Engineer: A phenylalanine sits on a helix of SecB, the preprotein translocase subunit, beside a strand and a loop, and our nanobody is modelled against that surface.

The target sequence is MNVIGFNFTKIEASRSQEFKPGFTITTDIEFTDVREHALDVLKDGQAMIVSFLYRINYKDKKKDIATVYFEGDITLSVSKEEAKDITKQWKKRKLPNSFKIPFFNLILKKCTPKALIIEEDIGIPNHLPLPKIGPGQAPQEDEE

The starting nanobody is EVQLVESGGGLVQAGGSLRLSCVASGININLIPMAWYRQPPGNERDWVATIFSKDELYADSVKGRFTVSRDNAKNTLYLQMNSLEPEDTATYYCWDDYNEIWGQGTLVTVSS

Analyst: Every structure and change in binding here is computed rather than measured, reflecting how a structure prediction model rates each variant's interface. Numbering is sequential along each chain, with no antibody scheme. That phenylalanine is the target's F104, and the binder's CDR2 loop lies against it. Each mutant is made from the baseline, the best design so far, and compared with it.

Engineer: What does D97T do in the binder's CDR3?

Analyst: Predicted affinity is about the same, so the baseline stays. D97 hydrogen-bonds to target N105, whereas threonine finds no steady partner. New contacts with target L128 and P129 elsewhere may offset the loss.

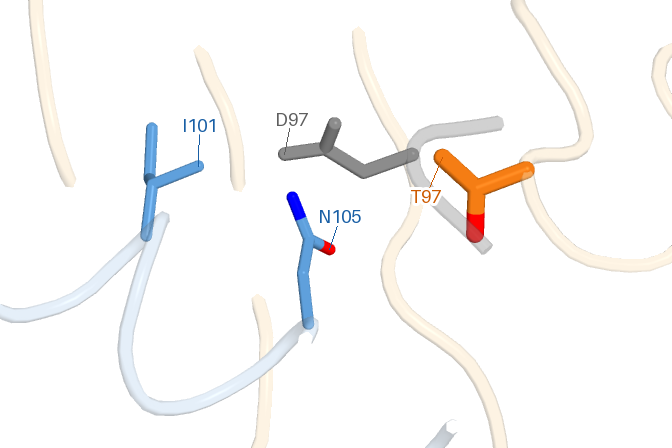
Binder mutation D97T is shown near target I101 and N105, with the old side chain gray, the new one orange and target residues blue. Here and below, any dashes link polar atoms that lie close in one sampled model; only those that persist from model to model count as bonds in the text.

Engineer: And Y98D, next door?

Analyst: It ranks far lower. The tyrosine rests against target T112 and L128, and with aspartate the binder cannot be placed confidently. A short, charged group probably cannot replace the ring's broad surface.

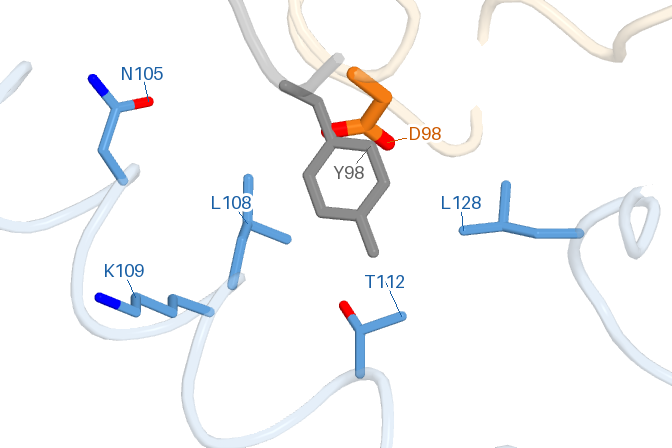
Y98D is shown with target N105, L108, K109, T112 and L128.

Engineer: How about I27P with L31Y in CDR1?

Analyst: The pair underperforms in silico. In the baseline, binder I27 touches target P129, and binder L31 meets target I25, T26 and L128. The mutant has no reliable pose, and neither mutation can be blamed alone.

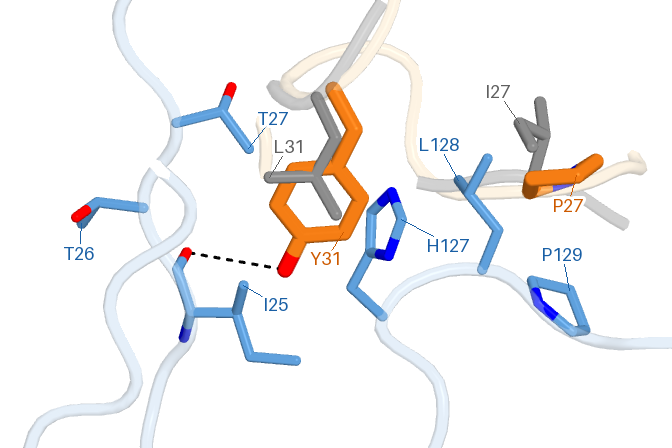
I27P and L31Y appear beside target I25, T26, T27, H127, L128 and P129.

Engineer: What about N30G with L31A in the same loop?

Analyst: Predicted affinity is higher, and this becomes the baseline. Binder N30 only grazes target I25 and T27, whereas G30 and A31 both form backbone hydrogen bonds with T27. Smaller side chains may let the loop settle against the strand, though the credit belongs to the pair. Binder N28 also gains contact with target I25, while framework contacts with target I101 and the salt bridge from binder K54 to target D28 disappear.

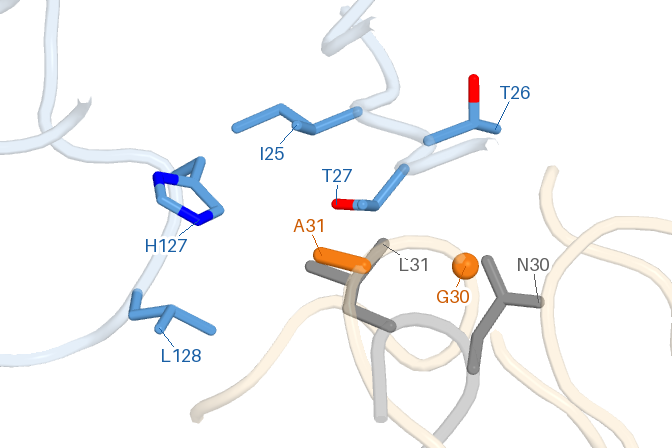
N30G and L31A are drawn with target I25, T26, T27, H127 and L128.

Engineer: What happens with F52L in CDR2?

Analyst: The modelled interaction gets much weaker. Binder F52 spans strand and helix, touching target T27, I29, F104 and L108. Leucine keeps only F104, apparently lacking the ring's reach, and binder Y98 loses target P129.

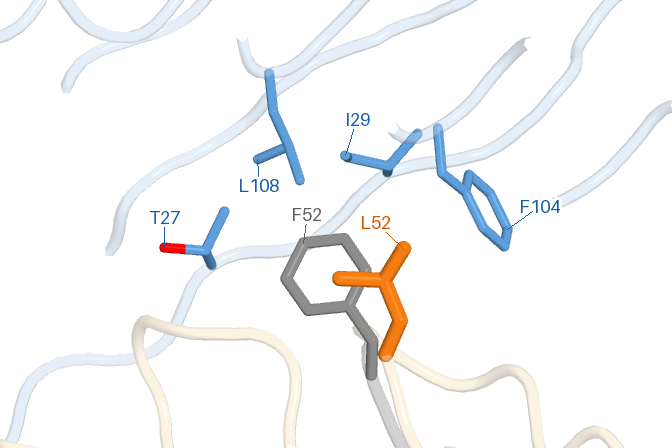
F52L is shown among target T27, I29, F104 and L108.

Engineer: Back in CDR1, what about I32E?

Analyst: It is predicted to improve binding and is carried forward. Isoleucine hardly reaches target L128, while glutamate packs against it, perhaps using its methylene groups while its charge stays in water. Binder A31 gains target H127, and the K54 salt bridge to target D28 returns, so some benefit may be indirect.

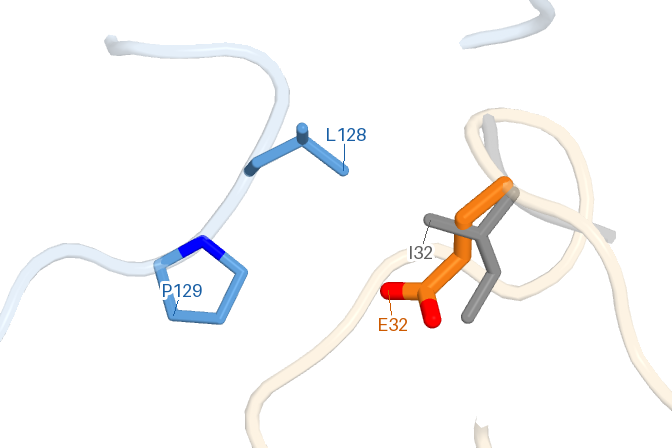
I32E appears beside target L128 and P129.

Engineer: How does G30A fare?

Analyst: Predicted affinity is far lower. Alanine keeps the backbone bond to target T27 and adds contact with T26. However, binder N28 trades packing on target I25 for a hydrogen bond to its backbone, binder A31 loses I25, and binder K54 loses target D28. The loop may need glycine's tiny size or backbone freedom.

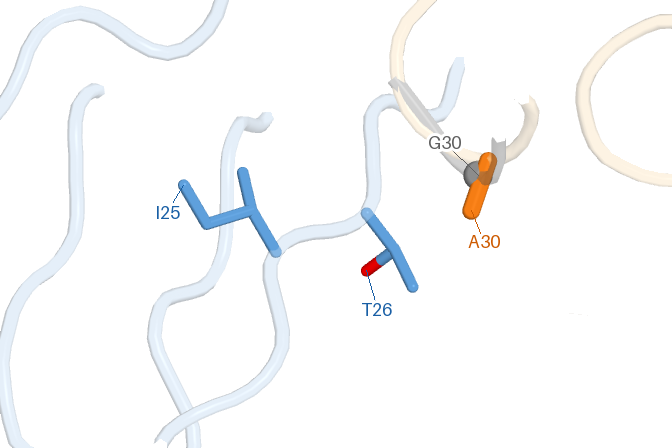
G30A is drawn next to target I25 and T26.

Engineer: And L57F in CDR2?

Analyst: This mutant outperforms the baseline in silico and replaces it. Leucine touches only target I101, whereas phenylalanine reaches N97, I101 and F104. A broad ring plausibly covers these successive helical turns better.

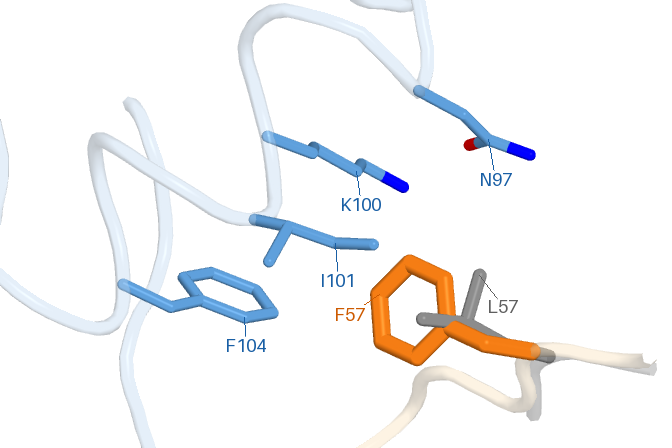
L57F is shown with target N97, K100, I101 and F104.

Engineer: What if A31L restores the original CDR1 leucine?

Analyst: It ranks much lower. Alanine fits against target I25 and H127 while its backbone bonds to T27, but leucine leaves the binder's placement uncertain. That suggests little room for bulk in this arrangement of the loop.

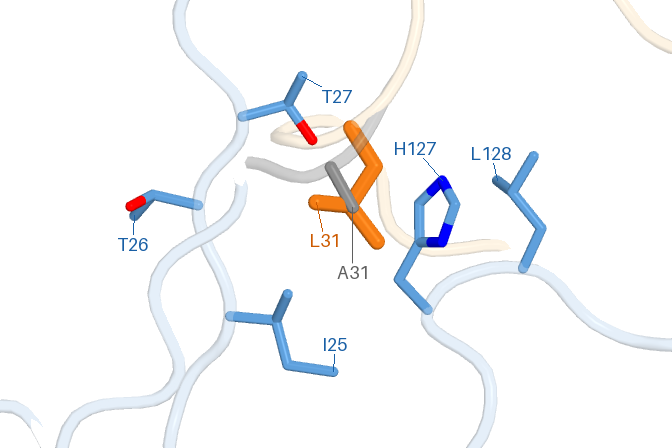
A31L appears with target I25, T26, T27, H127 and L128.

Engineer: What about G26K in CDR1 together with F52V in CDR2?

Analyst: They are predicted to impair binding. Binder position 26 only brushes target P129 either way. Valine keeps target F104 but loses T27, I29 and L108, and binder S53 and K54 lose their polar bonds to target D28. The missing ring is a plausible cause, though this mutant does not isolate it.

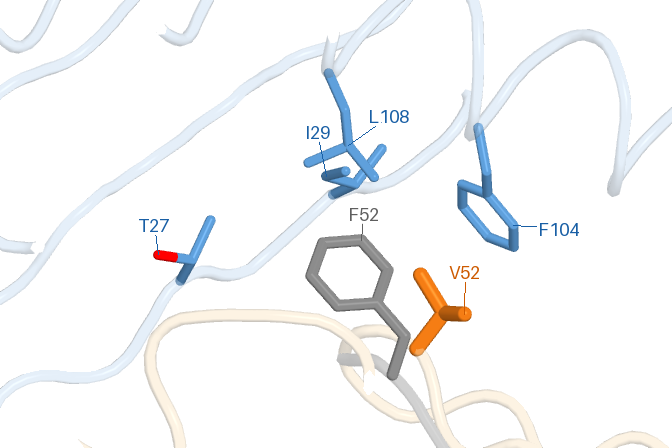
F52V is drawn among target T27, I29, F104 and L108.

Engineer: What does D55E do in CDR2?

Analyst: The modelled interaction is essentially unchanged, so D55 stays. Both acids lie against target K100 and F104 and form a salt bridge with K100. The flexible lysine seems to accommodate either length.

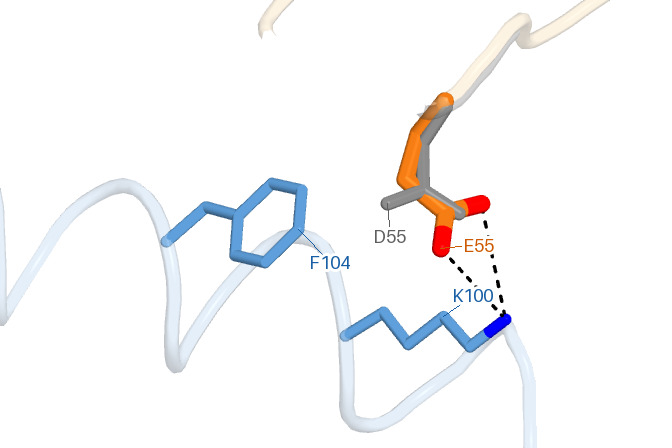
D55E is shown beside target K100 and F104.

Engineer: And S53T with F57W, both in CDR2?

Analyst: Predicted affinity is lower. Serine hydrogen-bonds to target D28 and the backbone of I29, while threonine touches both without those bonds. Tryptophan keeps target I101 and F104 but loses N97. From this pair alone, either loss could be responsible.

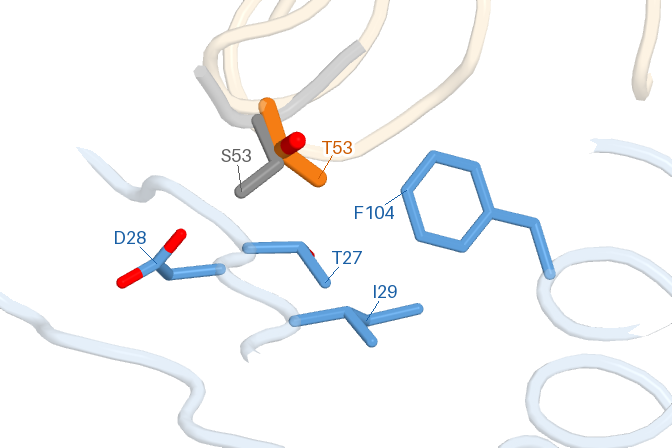
S53T appears with target T27, D28, I29 and F104.

Engineer: How does F57K compare?

Analyst: It underperforms by a wide margin in silico. Where phenylalanine covers target N97, I101 and F104, lysine yields no dependable pose. A flexible, charged side chain probably suits this largely nonpolar patch poorly.

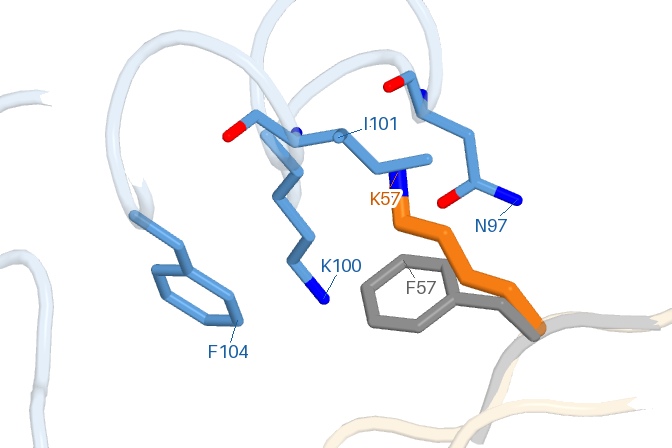
F57K is laid onto the baseline's pose beside target N97, K100, I101 and F104.

Engineer: And F57W by itself?

Analyst: It ranks about level, and F57 stays. Tryptophan gives up target N97 but still covers I101 and F104, so either aromatic ring seems to serve. This points to S53T as the likely liability in the earlier pair.

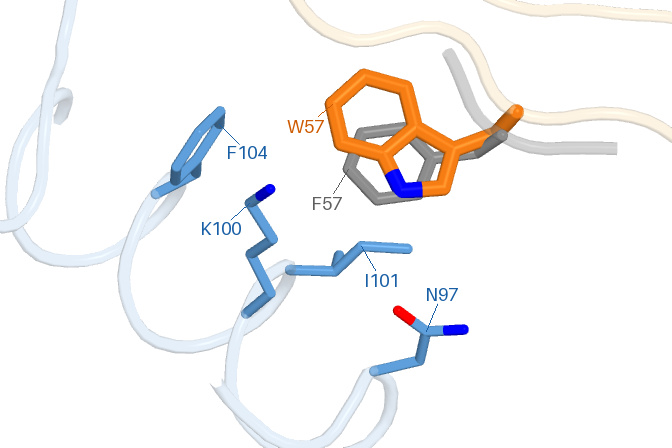
F57W is drawn with target N97, K100, I101 and F104.

Engineer: What about A31G in CDR1?

Analyst: The modelled interaction gets weaker. Glycine preserves the backbone bond to target T27 but loses the packing against I25 and H127. Alanine's methyl group appears to fill a small space that leucine would overfill.

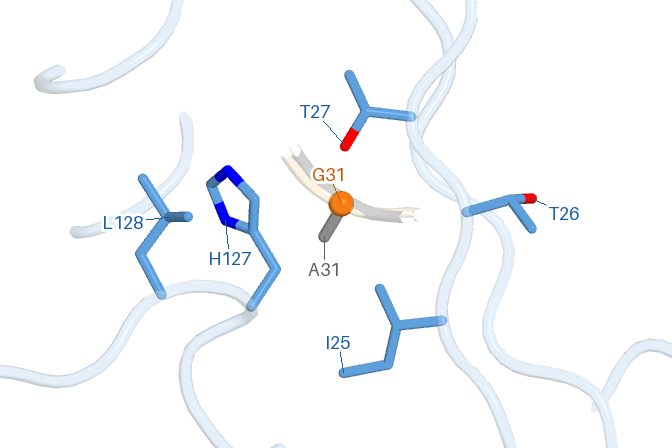
A31G is shown with target I25, T26, T27, H127 and L128.

Engineer: What does F52Y do in CDR2?

Analyst: It is predicted to impair binding severely. Tyrosine touches the same target residues, T27, I29, F104 and L108, so its own contacts do not explain the drop. Elsewhere, binder K54 loses its bridge to target D28, and binder Y98 loses target P129. The added hydroxyl may be costly to bury, or may shift the binder.

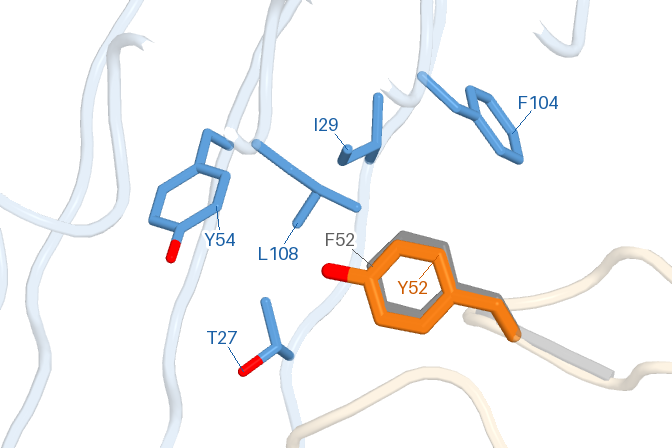
F52Y appears among target T27, I29, Y54, F104 and L108.

Engineer: And N28L in CDR1?

Analyst: Predicted affinity is much lower. Asparagine rests on target I25, and with leucine no trustworthy pose emerges. That contact alone offers no explanation, though asparagine might help shape the loop.

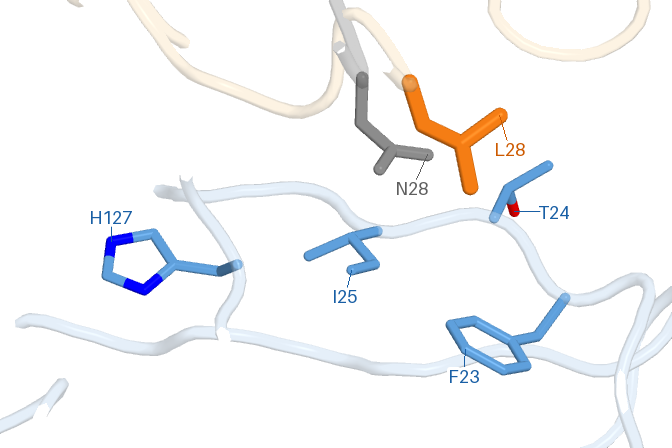
N28L is laid onto the baseline's pose near target F23, T24, I25 and H127.

Engineer: Which design comes out best overall?

Analyst: The one carrying N30G, L31A, I32E and L57F. It ranks far higher than the start and has a confidently predicted interface, although whether it really binds is unknown.

Its sequence is EVQLVESGGGLVQAGGSLRLSCVASGINIGAEPMAWYRQPPGNERDWVATIFSKDEFYADSVKGRFTVSRDNAKNTLYLQMNSLEPEDTATYYCWDDYNEIWGQGTLVTVSS

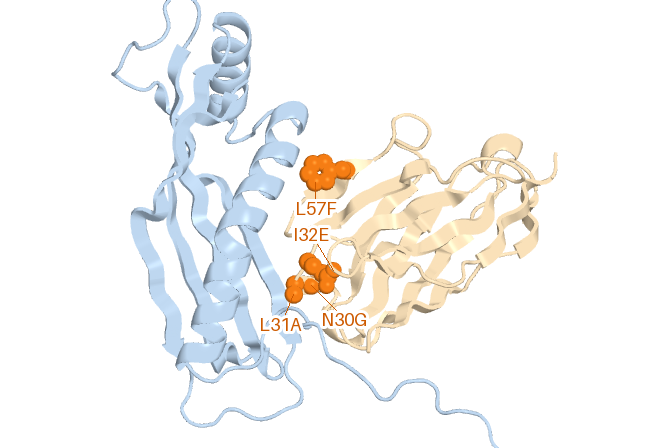
The whole final complex is shown with the target pale blue, the binder pale orange and side chains that differ from the start as orange spheres.

Engineer: So what does this target want from a binder?

Analyst: The predictions favor aromatic rings around target F104: phenylalanine at binder position 52, spanning strand and helix, and phenylalanine or tryptophan at 57. Along the strand, they favor binder G30 and A31, whose backbones bond to target T27, with binder N28 against target I25 and binder S53 bonding to target D28 and I29.

At the target's loop, they favor binder E32 and Y98 against L128, with the tyrosine also reaching P129. Complementary charges complete the modelled interface: binder K54 faces target D28 and E30, and either acid at binder position 55 faces target K100.

On the binder, the predictions argue against crowding positions 30 and 31, removing the methyl at 31, placing leucine at 28 and, probably, threonine at 53. They also disfavor shrinking F52 or adding a hydroxyl to it, and trading the rings at 57 and 98 for charged side chains.